# A minibinder against the calponin-homology domain of fimbrin

The target is a calponin-homology (CH) domain of fimbrin from Schizosaccharomyces pombe.

Target sequence: EEERREFIKHINSVLAGDPDVGSRVPINTETFEFFDQCKDGLILSKLINDSVPDTIDERVLNKQRNNKPLDNFKCIENNNVVINSAKAMGGISITNIGAGDILEGREHLILGLVWQIIRRGL

Starting binder sequence: QILRDMRFIIKFIIDRSGSAEMRRIGRELLRMLDEVEEILRRGDEEAYRRAFDEIDRRLIETLFQ

A model of the two together, with the target as the first chain:
């Protein structure tokens, strides 16, 4: 519980003030809402670019309009960008996770990706 | 901070894993993390890096299985 709070606070600190997702910050530290927030690929894309600047050209990402959730097709497009960019980053092992897994909110797989993104930025 | 993030992920495996085997692996990794923190306090950087890399490898393997 305390560890969850600290982990989510770390994520919130990375995302604070971001023009595309900053309105969704702070992500609730008392729940596992983080995994639901990851479904559209924007959170993960921002984490990737924080870890290794300019990895993803953010102009190619589908972004929310009028604070409405993206449809599943747009989410999959973003998540393909995330997966492909992570594969290219070096030092990241992508096995057994695809864009659909992110859309479905598969917690263990999302965490495996997030951990490697955070570690890579060190 | 990186060790705090790692601790969360290990505890996540223990608390939300679907299998007794994964929970056992998570508890072993948690013990290894406690040792890494002690190594860090001693300032033995090479020992720290080797121990960190071992936990890192096992953590990724466990999450992606």
């Amino acid at each position: 519980e305390e560890e969850r709070r600290e982990f989510i606070k770390h994520i919130n600190s990375v995302l604070a003030g971001d023009p595309d997702v900053g309105s969704r910050v702070p992500i609730n530290t008392e729940t596992f809402e983080f995994f639901d927030q990851c479904k559209d690929g924007l959170i993960l894309s921002k984490l990737i670019n924080d870890s290794v600047p300019d990895t993803i050209d953010e102009r190619v990402l589908n972004k929310q309009r009028n604070n409405k959730p993206l449809d599943n097709f747009k989410c999959i497009e973003n998540n393909n960008v995330v997966i492909n960019s992570a594969k290219a980053m070096g030092g990241i092992s992508i096995t057994n996770i695809g864009a659909g897994d992110i859309l479905e909110g598969r917690e263990h797989l999302i965490l495996g990706l997030v951990w490697q993104i955070i570690r890579r930025g060190l | 901070q990186i060790l705090r993030d790692m601790r969360f992920i290990i505890k996540f495996i223990i608390d939300r894993s679907g299998s007794a085997e994964m929970r056992r692996i998570g508890r072993e990794l948690l013990r290894m993390l406690d040792e890494v923190e002690e190594i860090l306090r001693r300032g033995d950087e090479e020992a720290y890096r080797r121990a960190f890399d071992e936990i890192d490898r096992r953590l990724i393997e466990t999450l992606f299985q």

All structures and binding outcomes described here are computational predictions, not laboratory measurements.

## 1. K11->L and F12->Y

The K11->L, F12->Y mutant's predicted affinity for the target decreases. Both positions lie in the binder's first helix. Leucine still touches target E3 but cannot form lysine's salt bridge. Tyrosine adds hydrogen bonds to target E107 and the H108 backbone, yet loses phenylalanine's contact with target F35. The new bonds apparently do not repay the losses, though neither mutation is tested alone.

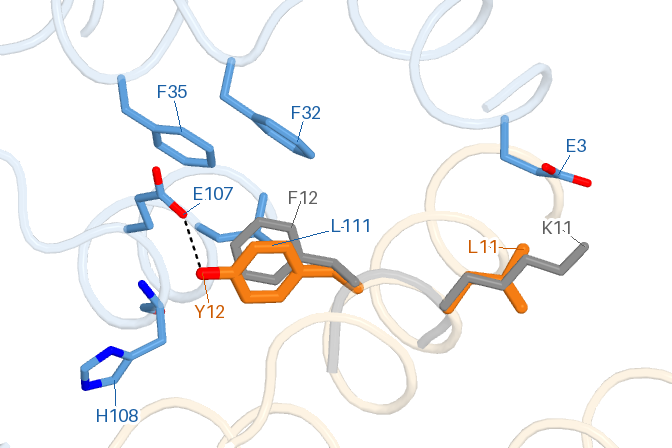
K11->L and F12->Y near target E3, F32, F35, E107, H108 and L111, with old side chains gray, new ones orange and target residues blue. The close-ups each come from a single predicted structure, whose polar contacts are dashed; the text follows the consensus of the predictions, so the two can differ.

## 2. F12->W and F52->L

Swapping in F12->W and F52->L is expected to leave a weaker binder. W12 loses target H108, and the binder's nearby F8 loses target F32 and L111, suggesting that the larger ring crowds its neighborhood. In the third helix, L52 also exchanges target W115 for R119, so the cause remains uncertain.

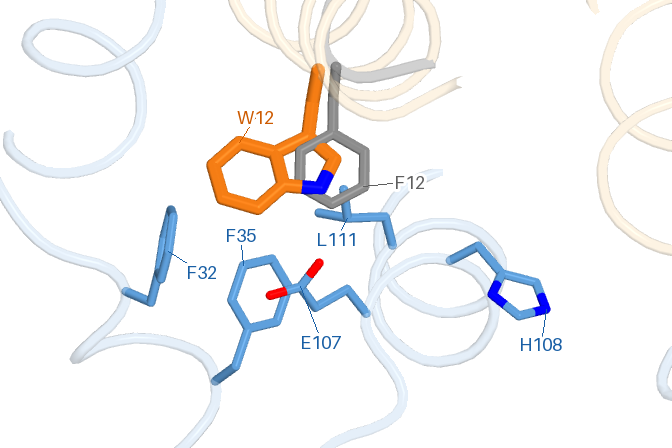
F12->W among target F32, F35, E107, H108 and L111.

## 3. F8->V

For F8->V, the predicted binding outlook is negative. In the first helix, phenylalanine spans target E3, R4, F7, F32 and L111. Valine no longer reaches F32 or L111, so a large hydrophobic side chain seems necessary to cover this patch.

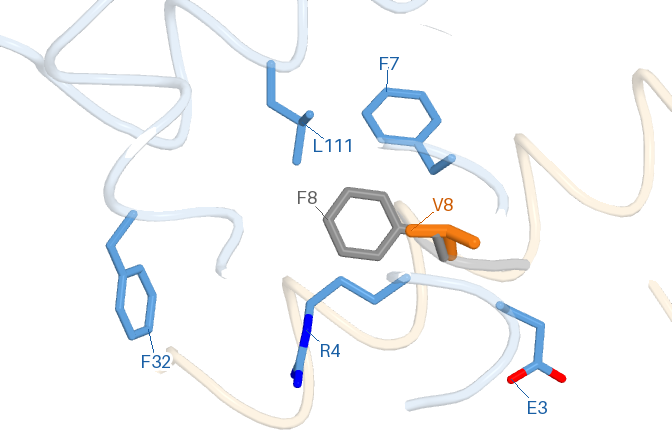
F8->V beside target E3, R4, F7, F32 and L111.

## 4. K11->R and F52->W

In the model, K11->R with F52->W makes the binder inferior to the parent sequence. R11 preserves the salt bridge to target E3, and W52 extends from target W115 to R119 and L122. However, the binder's I2 loses target W115, and its F12 loses target H108. Added bulk may be displacing existing contacts.

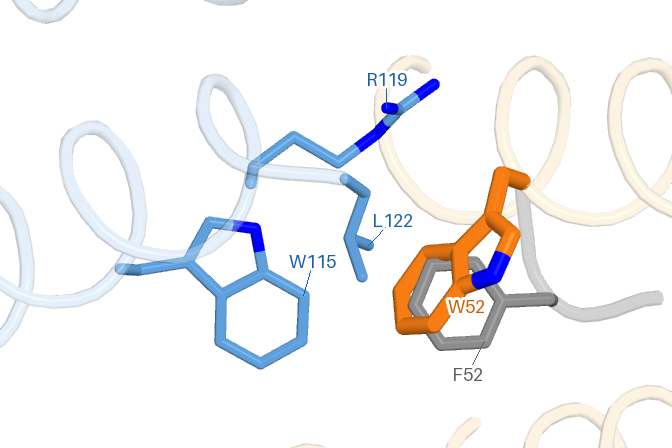
F52->W beside target W115, R119 and L122.

## 5. R7->I and Q65->S

For R7->I with Q65->S, the computed result is weaker binding. In the first helix, I7 touches target E3 as arginine does, while the binder's terminal residue only grazes target N96 in either form. These contacts do not explain the decline.

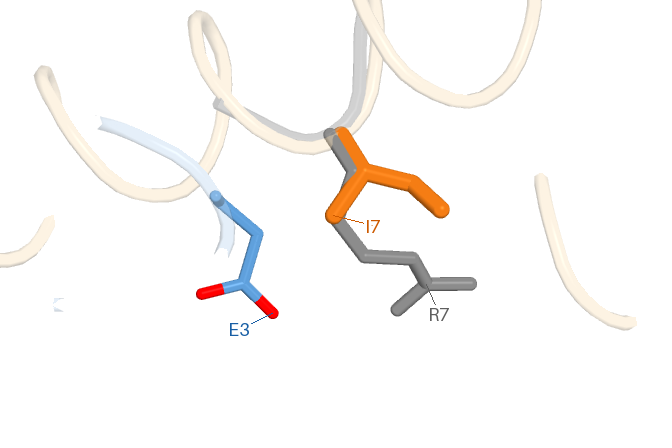
R7->I next to target E3.

## 6. D5->Y

The D5->Y mutant gains greatly in predicted affinity. This first-helix aspartate touches target F7 and hydrogen-bonds to H10. Tyrosine keeps both interactions and also reaches target E6 and I118, while the binder's R4 gains a salt bridge to E6. An aromatic ring probably suits this largely nonpolar surface better than a carboxylate, which may also be repelled by E6. This mutant becomes the parent sequence.

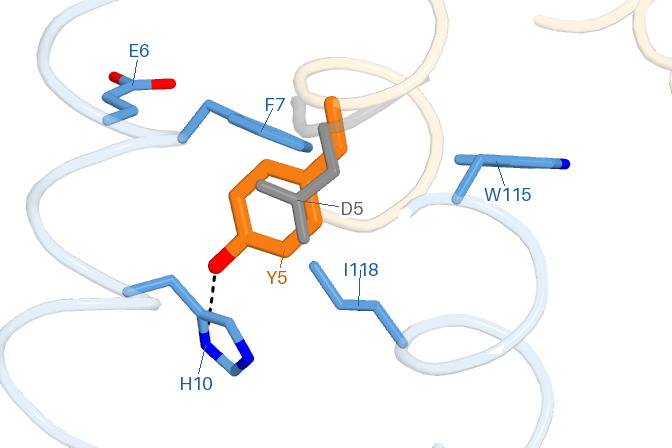
D5->Y among target E6, F7, H10, W115 and I118.

## 7. R4->D and L63->W

With R4->D and L63->W, predicted affinity falls sharply. Reversing the charge at binder position 4 removes the salt bridge to target E6. In the third helix, L63 fits against target H108, L111 and G112, whereas tryptophan merely brushes H108. Glycine lets a helix approach closely, probably leaving little room for so large a ring. Either mutation could account for the loss.

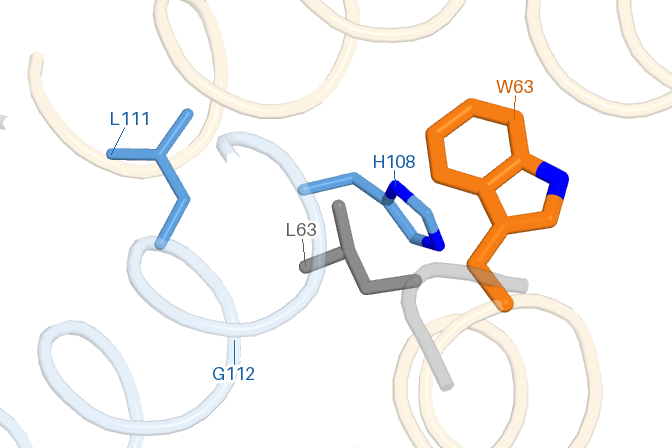
L63->W near target H108, L111 and G112.

## 8. R4->K and F64->I

Introducing R4->K and F64->I should, by prediction, weaken binding. K4 retains the positive charge but not the salt bridge to target E6. At the end of the third helix, I64 keeps target I97, L109 and the backbone hydrogen bond to N96, but trades G112 for S93. Side-chain reach and shape may matter at either position.

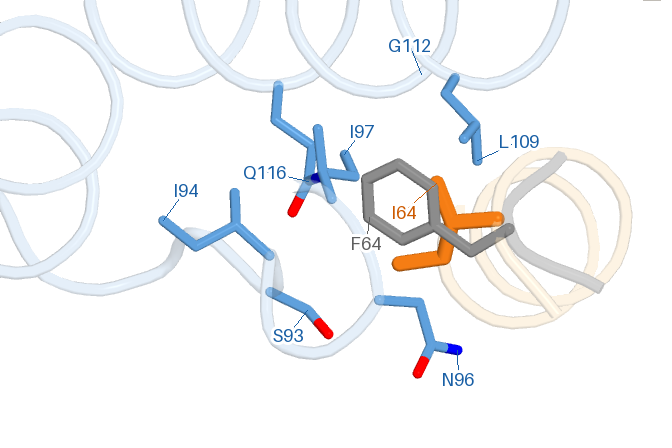
F64->I amid target S93, N96, I97, L109 and G112.

## 9. D15->N and G18->P

The modelled binding outlook for D15->N with G18->P is positive. Neither binder position, at the end of the first helix and in the following loop, holds a steady target contact before or after. Elsewhere, the binder's I9 gains target F7 and its S17 hydrogen-bonds to target H108. The benefit is presumably indirect, perhaps from a stiffer loop or from less negative charge facing an acidic target. Both mutations enter the parent sequence.

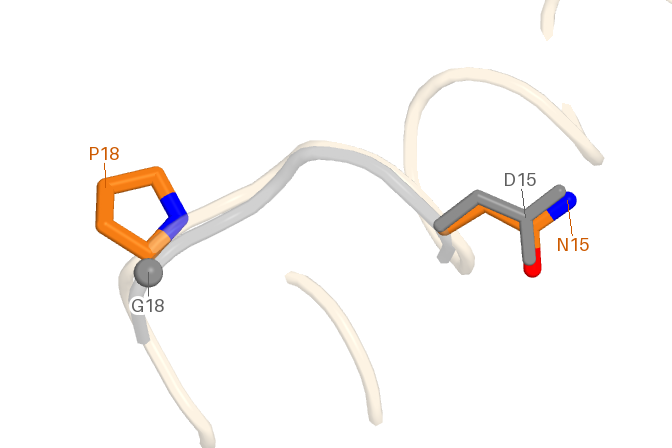
D15->N and G18->P, with no target residue close enough to be drawn.

## 10. S17->E

S17->E is predicted to bind less well than the parent sequence. Serine's hydrogen bond to target H108 gives way to a glancing contact, and the binder's F12 also loses H108. A longer, charged side chain may disturb how this loop sits against the target.

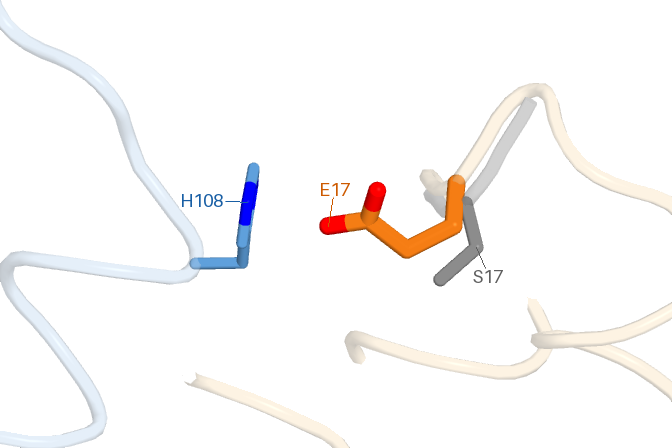
S17->E beside target H108.

## 11. R7->F and R16->A

The calculation for R7->F with R16->A gives weaker binding. Binder position 7 still touches target E3. At the end of the first helix, alanine gives up arginine's contact with target F32 and its salt bridge to E107. That is the likelier cause, although it is not isolated.

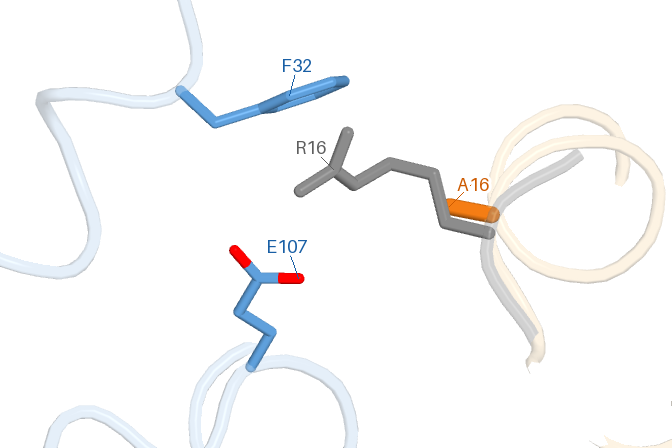
R16->A near target F32 and E107.

## 12. Q1->S and I9->P

The Q1->S, I9->P mutant gains predicted affinity. The binder's first residue makes no lasting target contact either way. P9 keeps isoleucine's contacts with target L111 and W115 but loses F7, and the binder's Y5 loses target I118. The contacts do not explain the gain, and proline usually strains a helix, so this is no general recipe. Both mutations are carried forward.

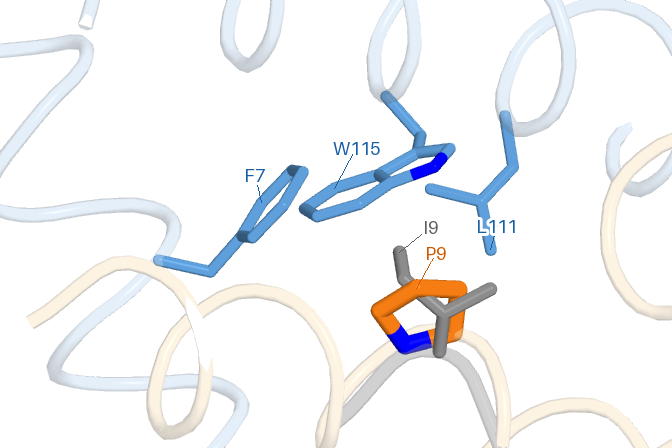
I9->P beside target F7, L111 and W115.

## 13. I2->W

The I2->W mutant's computed affinity decreases. At the start of the first helix, isoleucine touches target W115 and L122, while tryptophan retains only L122. The binder's Y5 also loses target F7. A compact aliphatic side chain appears to fit this corner better.

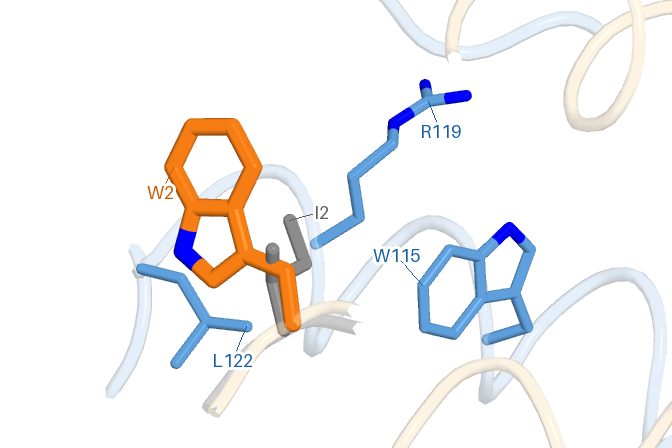
I2->W near target W115, R119 and L122.

## 14. R7->L and P18->S

Swapping in R7->L and P18->S is expected to leave an about equally good binder. L7 still touches target E3, and binder position 18 stays clear of the target. The binder's K11 loses its salt bridge to E3, while its F52 gains target R119. Neither R7, P18 nor that salt bridge appears essential here. The parent sequence is retained.

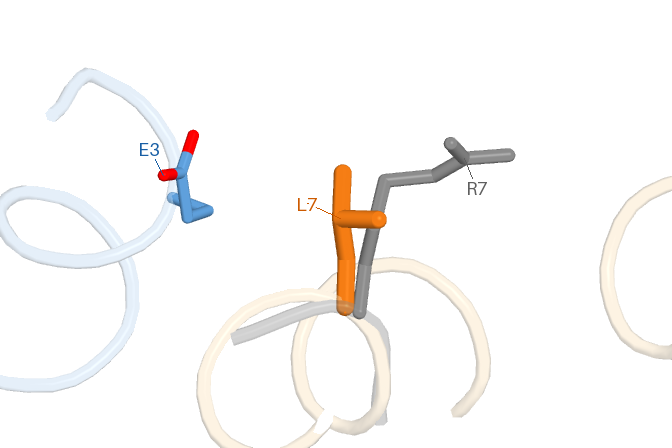
R7->L next to target E3.

## 15. Y5->F and D56->L

For Y5->F with D56->L, the predicted outlook is strongly negative. F5 keeps target F7 and H10, exchanges L122 for I118, and gains a backbone hydrogen bond with W115. In the third helix, D56 hydrogen-bonds to target W115 and forms a salt bridge with R119. Leucine still touches W115 but can make neither bond, a plausible source of the loss.

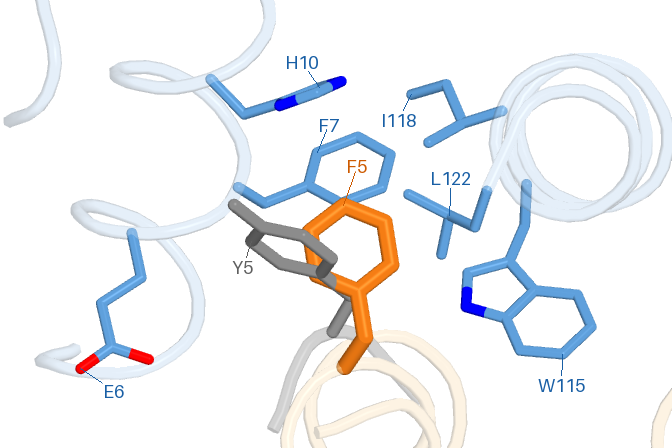
Y5->F among target F7, H10, W115, I118 and L122.

## 16. S17->G

In predicted binding, S17->G is on par with the parent sequence, which stays unchanged. The side-chain hydrogen bond to target H108 disappears, while the binder's L63 gains a backbone hydrogen bond to that residue. Serine's bond thus seems dispensable, suggesting that the S17->E penalty comes from glutamate's size or charge.

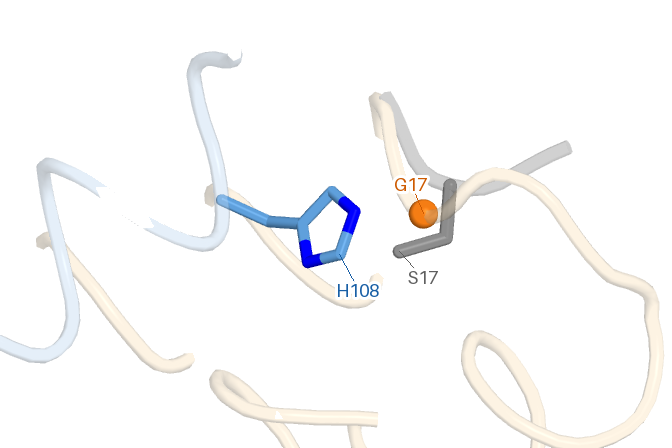
S17->G near target H108.

## 17. Y5->F and I60->L

For Y5->F with I60->L, computed binding is essentially unaltered, and neither mutation is kept. F5 matches tyrosine's contacts with target F7, H10 and L122. In the third helix, L60 keeps target W115 and Q116 and adds G112. The tyrosine hydroxyl appears unnecessary, which points to D56->L as the main liability in mutant 15, though without isolating it.

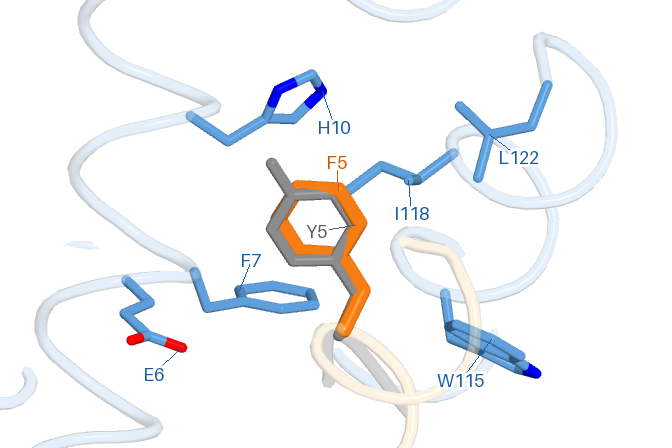
Y5->F beside target F7, H10, W115 and L122.

## The resulting design

The best design is mutant 12, carrying Q1->S, D5->Y, I9->P, D15->N and G18->P. It is predicted to bind far better than the starting binder, with a confidently modelled interface.

Final binder sequence: SILRYMRFPIKFIINRSPSAEMRRIGRELLRMLDEVEEILRRGDEEAYRRAFDEIDRRLIETLFQ

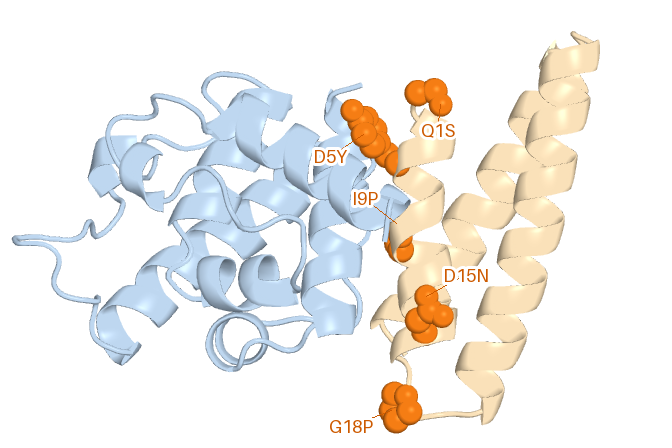
The whole final complex, with the target pale blue, the binder pale orange and side chains that differ from the start as orange spheres.

## What this target wants

The predictions favor a hydrophobic face built from the binder's first and third helices. The clearest gain comes from an aromatic ring at binder position 5, against target F7 and H10. Phenylalanine is preferred to valine at position 8, reaching target F32 and L111, and isoleucine to tryptophan at position 2, against target W115 and L122. Paired mutations suggest, less firmly, keeping F12, L63 and F64 along the target helix bearing H108, L111 and G112.

Around this core, the models favor complementary charges, again on evidence from paired mutations: binder D56 for target R119 and W115, binder R16 for target E107, and binder R4 for target E6. Binder position 17 does best with a small, neutral residue.

The predictions argue against shrinking F8, placing glutamate at 17, removing those charged partners, or introducing tryptophan at 2, 12, 52 or 63. Extra bulk seems to help only where it covers more of the target without displacing neighboring contacts.